The target is an mRNA interferase, a type of bacterial toxin that cuts messenger RNA.

Target sequence: MAQGEVWWADLPPPAGSGPGFRRPVVVVQGDALNRSRLATAVCVPLTSNLRWADAPGNVLLTSRTTGLPKDSVANTSQIVALDRARLDECVAKPPRAKVDLLLWGVDVVLGR

Its site combines a helical face with a short strand and neighboring loops. The binder is a 64-residue minibinder that meets this surface with two helices.

Starting binder sequence: MSEKEELFEQLVRMIRALFRAAGKTDREDVERLIKKYERFLKKYKHSEEYQERFKKIVEELKNQ

Modelled complex:
Amino acid sequence: MAQGEVWWADLPPPAGSGPGFRRPVVVVQGDALNRSRLATAVCVPLTSNLRWADAPGNVLLTSRTTGLPKDSVANTSQIVALDRARLDECVAKPPRAKVDLLLWGVDVVLGR
Amino acid sequence: MSEKEELFEQLVRMIRALFRAAGKTDREDVERLIKKYERFLKKYKHSEEYQERFKKIVEELKNQ
């Protein structure tokens, strides 16, 4: 697991009850921590609801970039730490330039 | 669409979204991000044409 990789993940339910749901995520955690024994990975979820593409900090990722069936939006305001065990299947690793844009989208959310 | 054009269109989308959210109150943050995005275009070897296109888009957004 490395920074920039697109993974299918099992996300917990929003309220902490009920069934979780499966959603693609991008790992945004730095590789120094990815190589460590830290049990979690910081990720940004992807949505196929393209209306979110216009939100500040969000990044549109085409299906060609992600290896997913549909175009997606990286919903950076929903950045989340997941147990590594929730990362099920690596789908792709987008080019560094697109990962950099996503990280800059996270910077917008963080006010950096 | 070429990879460079895709990156450019993404950068334009991001700067447009920033201007919509920032309104008139966050100009210093917006100017910092404009410079950061200009450096992105150079880092990923976009031609002078792309850099001029970006500058024109930013000027249009500033005048709205």

At the start, binder helix 1 runs from target Ala97, Lys98 and Leu101, past the strand at Val59 and Leu60, to the loop holding Asp54 and Pro56. Helix 2 covers target Trp104 and pairs lysines with the target's Asp100 and Asp107. All structures and binding outcomes here come from computational prediction, and none from experiment.

Each candidate makes one substitution in the binder and is compared with the parent, the best design up to that point.

## Candidate 1: Leu7→Tyr

Leu7→Tyr, in helix 1, is predicted to weaken binding. The parent's leucine rests against target Ala97 and Lys98. A tyrosine ring may be too bulky for that spot, but the candidate cannot be placed reliably on the target, so crowding is only an inference.

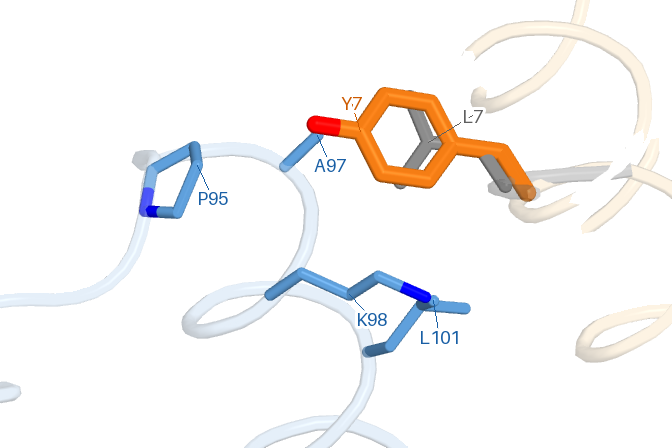
Leu7→Tyr, with the old side chain in gray, the new one in orange, and target Pro95, Ala97, Lys98 and Leu101 in blue. Only one of the repeated predictions is pictured each time, with dashes for its possible hydrogen bonds; a bond that most other predictions lack is treated as absent in the text.

## Candidate 2: Phe40→Asn

With Phe40→Asn in helix 2, predicted affinity is lower. Phenylalanine covers a nonpolar patch formed by target Ala97, Leu101 and Trp104. No dependable arrangement emerges for the candidate, though a small polar amide would plausibly leave much of that patch bare. Phe40 stays.

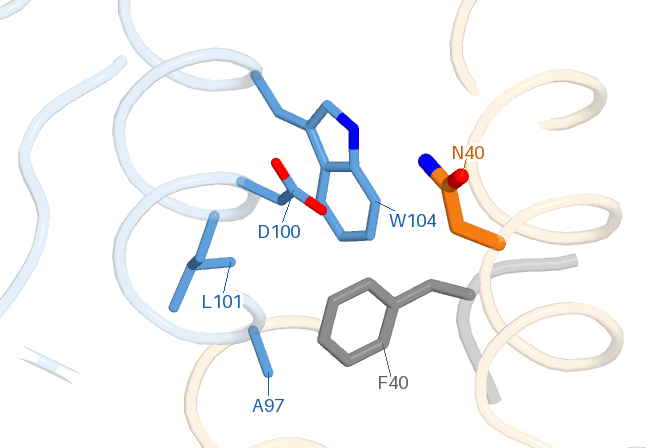
Phe40→Asn beside target Ala97, Asp100, Leu101 and Trp104.

## Candidate 3: Ala17→Leu

Computed binding goes down with Ala17→Leu. This helix 1 alanine only grazes the target loop from Asp54 to Pro56. The light contact may mean there is room for a methyl group and little more, although the leucine's placement is too uncertain to show a clash. The parent is unchanged.

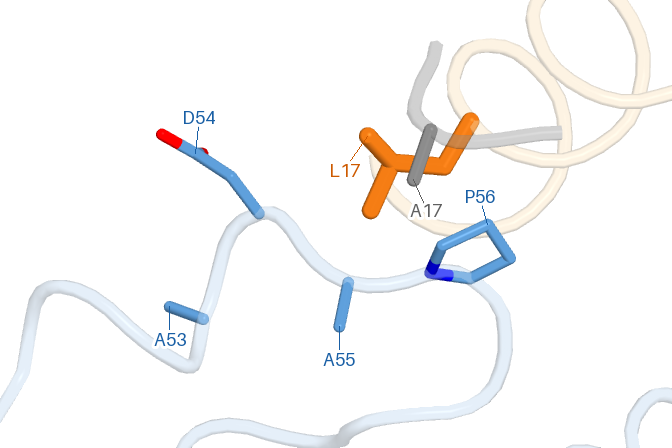
Ala17→Leu next to target Ala53, Asp54, Ala55 and Pro56.

## Candidate 4: Phe40→Leu

Phe40→Leu is expected to reduce affinity. Leucine keeps the position nonpolar, yet like asparagine it yields no trustworthy model of the complex. Together the two results suggest that spanning target Ala97, Leu101 and Trp104 takes the size or flat shape of the ring, which is retained.

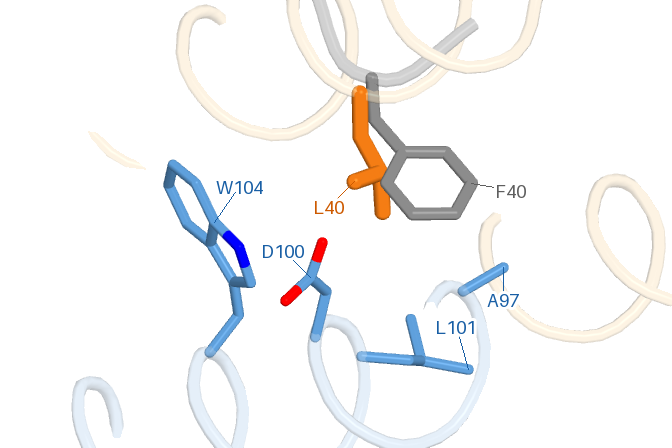
Phe40→Leu with target Ala97, Asp100, Leu101 and Trp104.

## Candidate 5: Leu7→Asn

Leu7→Asn is predicted to strengthen binding greatly. Where leucine leans on target Ala97 and Lys98, asparagine hydrogen-bonds to that lysine and lies against target Leu101. A compact polar group seems a better partner for the charged side chain.

Other helix 1 contacts shift too. Binder Glu3 reaches target Pro95, Leu11 meets target Leu101, and Gln10 adds a hydrogen bond to the backbone of target Asn58. Meanwhile Gln10 gives up packing against target Leu60, and binder Met14 leaves target Val59 and Leu101. The gain may owe something to this wider resettling. The candidate becomes the parent.

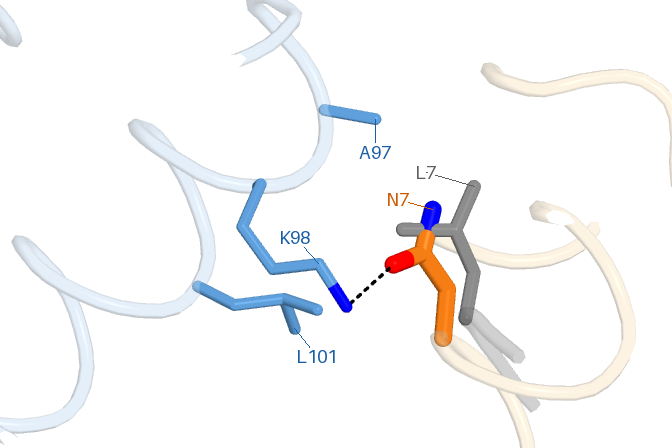
Leu7→Asn near target Ala97, Lys98 and Leu101.

## Candidate 6: Thr25→Lys

Predicted affinity is much lower with Thr25→Lys. The threonine, at the end of helix 1, has no lasting contact with the target, and the candidate's docking is unresolved, so contacts do not explain the drop. One possibility is that the substitution disturbs the turn into helix 2. Thr25 is kept.

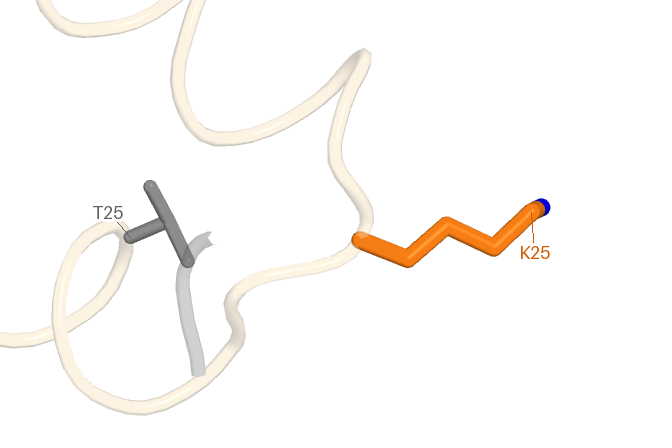
Thr25→Lys, overlaid on the parent's pose, with no target residue near enough to draw.

## Candidate 7: Lys36→Asn

Lys36→Asn, in helix 2, lowers computed binding. Lysine does two jobs, lying along target Trp104 and forming a salt bridge with target Asp107. The shorter, neutral asparagine loses the bridge and only brushes the ring. Binder Leu33 picks up target Val108, while Gln10 loses its bond to target Asn58. The substitution is dropped.

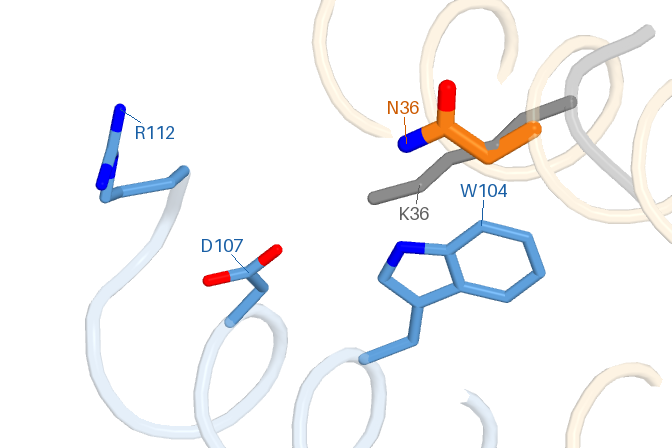
Lys36→Asn among target Trp104, Asp107 and Arg112.

## Candidate 8: Asn7→Asp

Asn7→Asp leaves predicted affinity about the same. Aspartate replaces the hydrogen bond to target Lys98 with a salt bridge and still touches target Leu101. Binder Glu3 exchanges target Pro95 for salt bridges with target Arg64 and Lys98, and Gln10 trades its bond to target Asn58 for packing against Leu60. The added charge pairs bring no net benefit, perhaps because lost contacts and the cost of shedding water offset them. Asn7 remains.

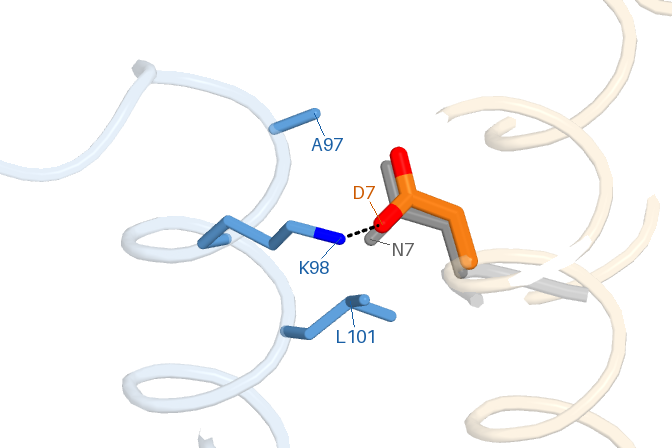
Asn7→Asp facing target Ala97, Lys98 and Leu101.

## Candidate 9: Lys36→Ala

Lys36→Ala is expected to reduce affinity sharply. Alanine cannot pair with target Asp107 and scarcely reaches target Trp104, and binder Arg13 also loses contact with target Leu60. Both replacements for Lys36 remove length and charge together, so either property, or both, could be what matters. The lysine stays.

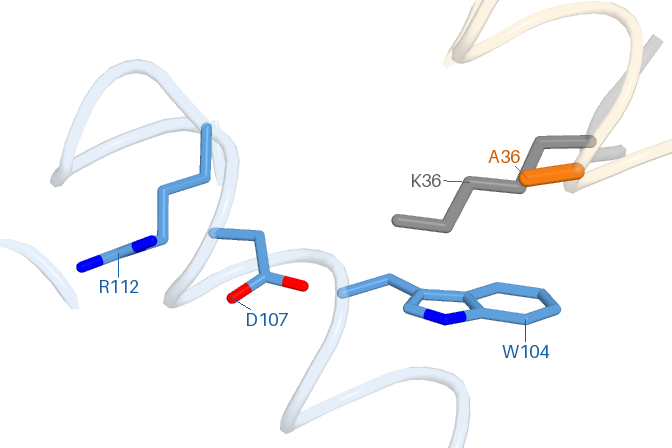
Lys36→Ala beside target Trp104, Asp107 and Arg112.

## Candidate 10: Gln10→Ser

Computed binding goes down steeply with Gln10→Ser. From helix 1, glutamine hydrogen-bonds to the backbone of target Asn58 and Leu60 and fits against target Val59 and Leu101. Serine makes only glancing contact with target Lys98 and Leu101. It is polar too, but apparently too short to reach the strand or fill the space, and it is not carried forward.

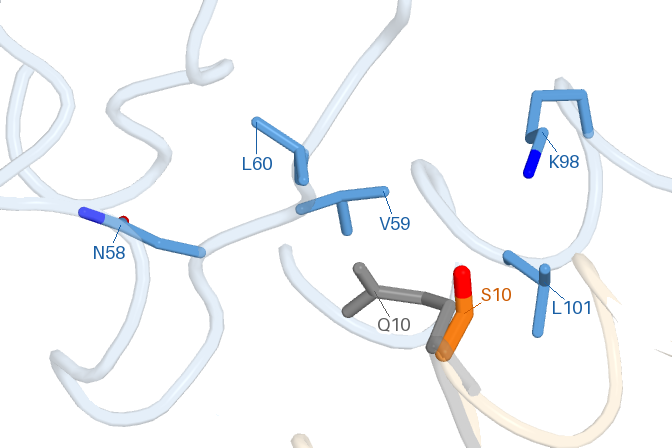
Gln10→Ser with target Asn58, Val59, Leu60, Lys98 and Leu101.

## Candidate 11: Glu3→Asp

With Glu3→Asp, predicted binding is essentially unchanged. Near the start of helix 1, glutamate's contact with target Pro95 gives way to a salt bridge between aspartate and target Arg64. At this edge of the interface, one modest interaction seems worth about as much as the other. The parent keeps Glu3.

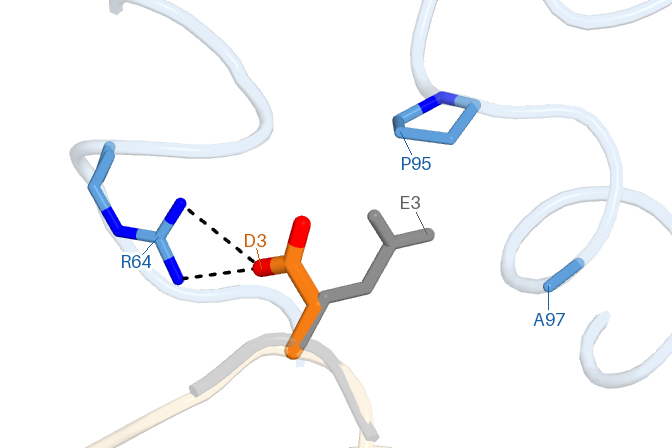
Glu3→Asp near target Arg64, Pro95 and Ala97.

## Candidate 12: Leu33→His

Leu33→His is expected to enhance affinity. The parent's leucine, in helix 2, makes no consistent contact with the target, whereas histidine settles against target Asp107 and Val108. A flat, partly polar ring may suit this border between an acid and a nonpolar side chain. Nearby, binder Arg32 now packs against target Arg112, and binder Lys36 hydrogen-bonds to the backbone of that same residue. This candidate, carrying Asn7 and His33, is the new parent.

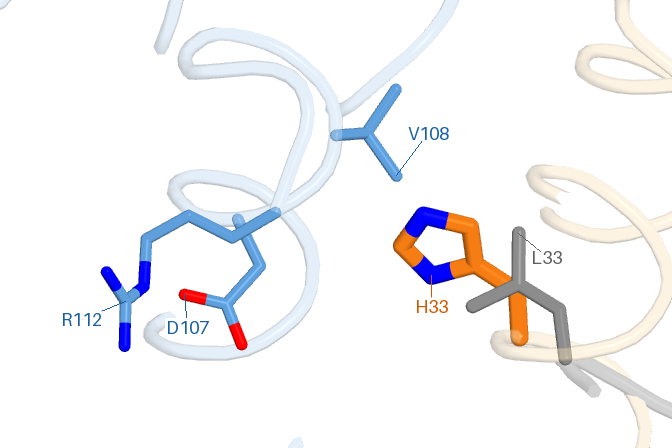
Leu33→His alongside target Asp107, Val108 and Arg112.

## Candidate 13: Tyr37→Ala

Predicted affinity holds roughly level with Tyr37→Ala. Despite its small size, alanine still contacts target Trp104 from helix 2. Binder Leu11 and Ile15 also meet that tryptophan, and Met14 regains target Val59. In exchange, binder Phe40, Leu11 and Glu3 lose target Trp104, Leu101 and Pro95, respectively. Repacking by the neighbors appears to make up for the missing ring. With no clear gain, Tyr37 stays.

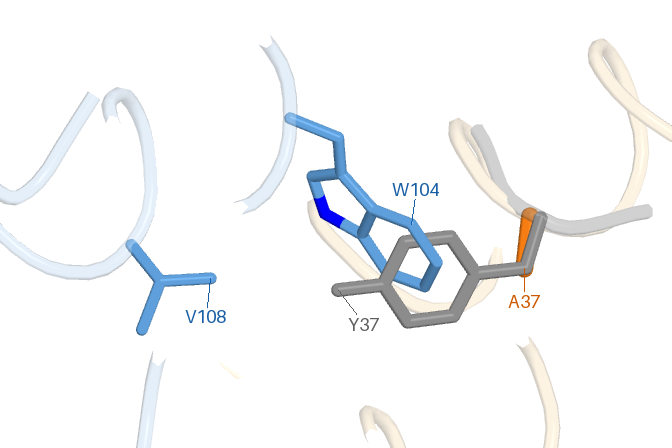
Tyr37→Ala next to target Trp104 and Val108.

## Candidate 14: Asn7→His

Asn7→His is predicted to weaken binding. Histidine remains against target Lys98 and Leu101 but lacks the hydrogen bond to the lysine. Binder Glu6 also loses its salt bridge to that lysine, and Glu3 leaves target Pro95. Taken with the leucine, tyrosine and aspartate results, this suggests that position 7 favors a short side chain offering an oxygen to target Lys98. Asn7 is retained.

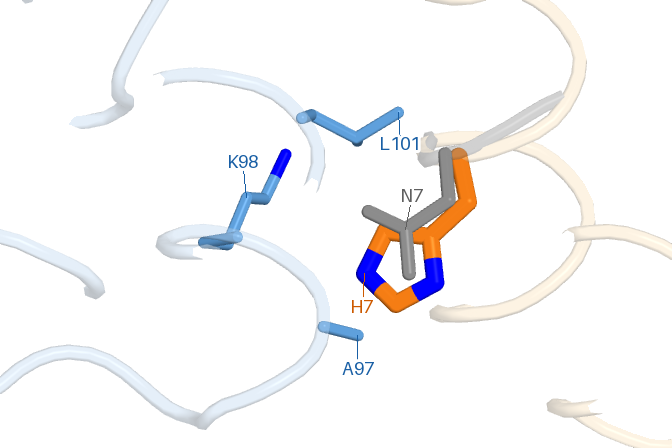
Asn7→His beside target Ala97, Lys98 and Leu101.

## Candidate 15: Tyr44→Trp

Computed binding goes down with Tyr44→Trp in helix 2. Tyrosine rests on target Ala97 and hydrogen-bonds to target Asp100, while tryptophan maintains neither contact. The larger ring system has a hydrogen-bond donor of its own, but probably cannot put it where the tyrosine hydroxyl sits. The parent stands.

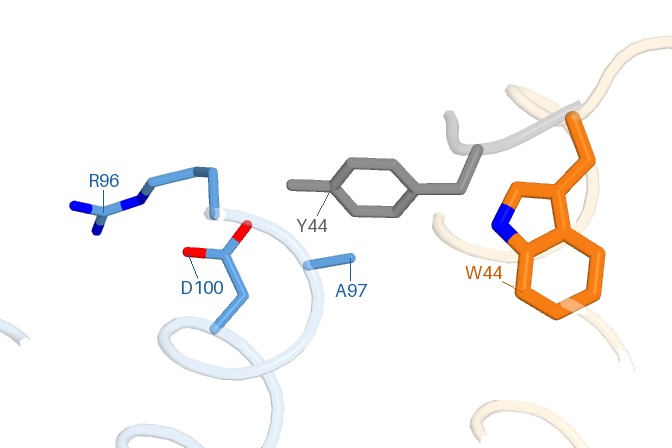
Tyr44→Trp with target Arg96, Ala97 and Asp100.

## Candidate 16: Tyr44→Leu

For Tyr44→Leu, predicted affinity is lower. Leucine has no hydroxyl for target Asp100 and finds no stable contact of its own. Binder Lys43 loses its bridge to that aspartate, Phe40 leaves target Leu101, and binder Lys36 loses its bond to target Arg112, although Leu11 gains target Trp104. Tyrosine seems to supply a mix of reach and polarity that neither replacement matches, and it is kept.

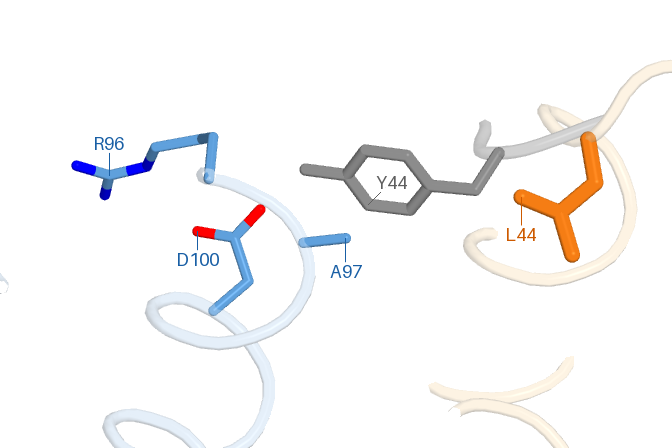
Tyr44→Leu near target Arg96, Ala97 and Asp100.

## Candidate 17: Asp29→Phe

Computed binding goes up with Asp29→Phe. Early in helix 2, aspartate only skims target Gly111 and Arg112. Phenylalanine lies against both and against target Val108, plausibly extending the buried surface to the end of the target chain. Binder Met14 and Ala21 gain contacts with target Leu101 and Pro56, respectively, while binder Arg32 stops packing against target Arg112. Phe29 joins Asn7 and His33 in the parent.

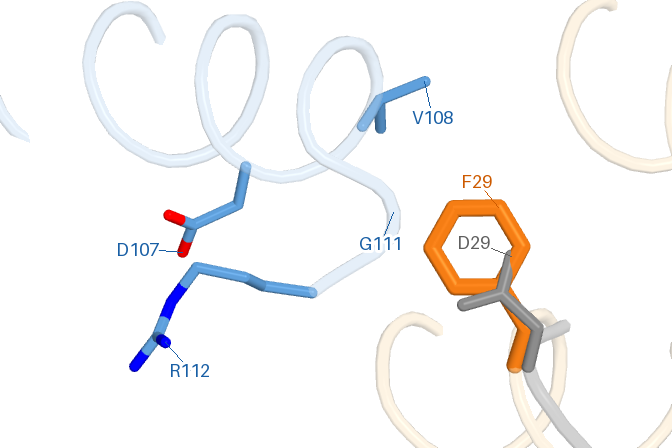
Asp29→Phe among target Asp107, Val108, Gly111 and Arg112.

## Candidate 18: Gln10→Leu

Gln10→Leu makes little difference to predicted affinity. Leucine forfeits the hydrogen bonds to the backbone of target Asn58 and Leu60 but nestles among target Val59, Leu60, Lys98 and Leu101. Binder Glu6 adds packing against target Lys98, and Met14 moves from target Trp104 to Val59, while binder Asn7 and Arg13 lose target Leu101 and Leu60, respectively. Nonpolar packing can apparently stand in for the hydrogen bonds, whereas serine offers neither. Gln10 is kept.

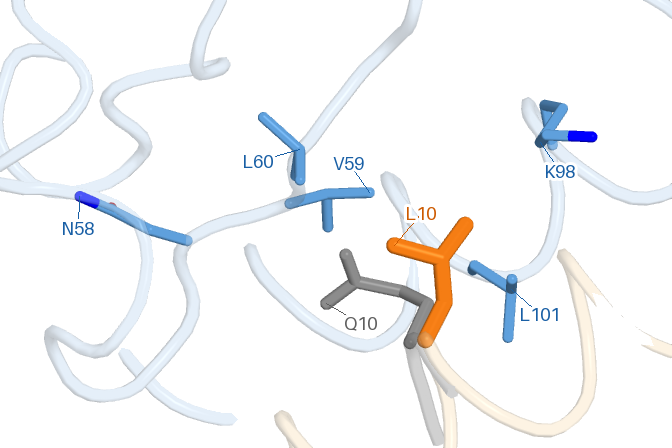
Gln10→Leu beside target Asn58, Val59, Leu60, Lys98 and Leu101.

## The resulting design and the target's preferences

The best design is candidate 17, which carries Leu7→Asn + Asp29→Phe + Leu33→His. Its predicted affinity is much higher than that of the starting binder, and its interface is modelled with confidence.

Final binder sequence: MSEKEENFEQLVRMIRALFRAAGKTDREFVERHIKKYERFLKKYKHSEEYQERFKKIVEELKNQ

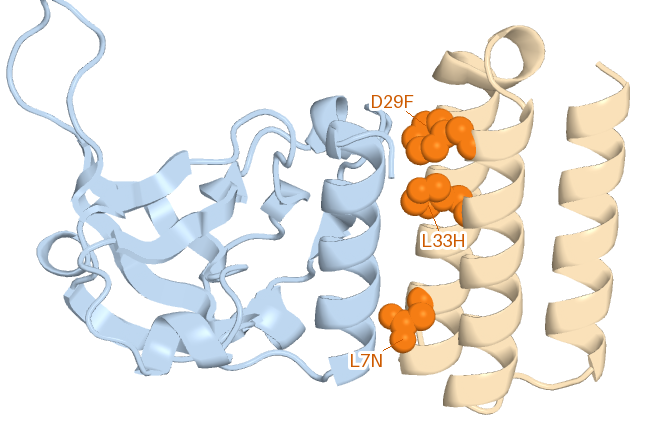
The whole final complex, with the target in pale blue, the binder in pale orange, and the side chains from Leu7→Asn + Asp29→Phe + Leu33→His as orange spheres.

On helix 1, the predictions favor a short polar partner for target Lys98 at position 7, either asparagine or aspartate. Position 10 needs enough bulk to engage the target strand, through glutamine's hydrogen bonds or leucine's packing. Binder Leu11 and Met14 add nonpolar cover over target Leu101, and binder Arg13 and Arg20 engage target Asp54, though these four positions are not varied here.

On helix 2, they favor Phe29 and His33 around target Val108, Lys36 across target Trp104 and Asp107, Phe40 on the central nonpolar patch, and Tyr44 with its hydroxyl at target Asp100. Position 37 tolerates alanine, much as position 3 on the first helix accepts either acid.

The choices to avoid, by these predictions, are leucine or a ring at position 7, serine at 10, leucine at 17, lysine at 25, a short neutral residue at 36, a smaller non-aromatic one at 40, and tryptophan or leucine at 44. Overall, the modelled site favors a binder that covers its nonpolar center and meets the surrounding charges with polar side chains of suitable reach.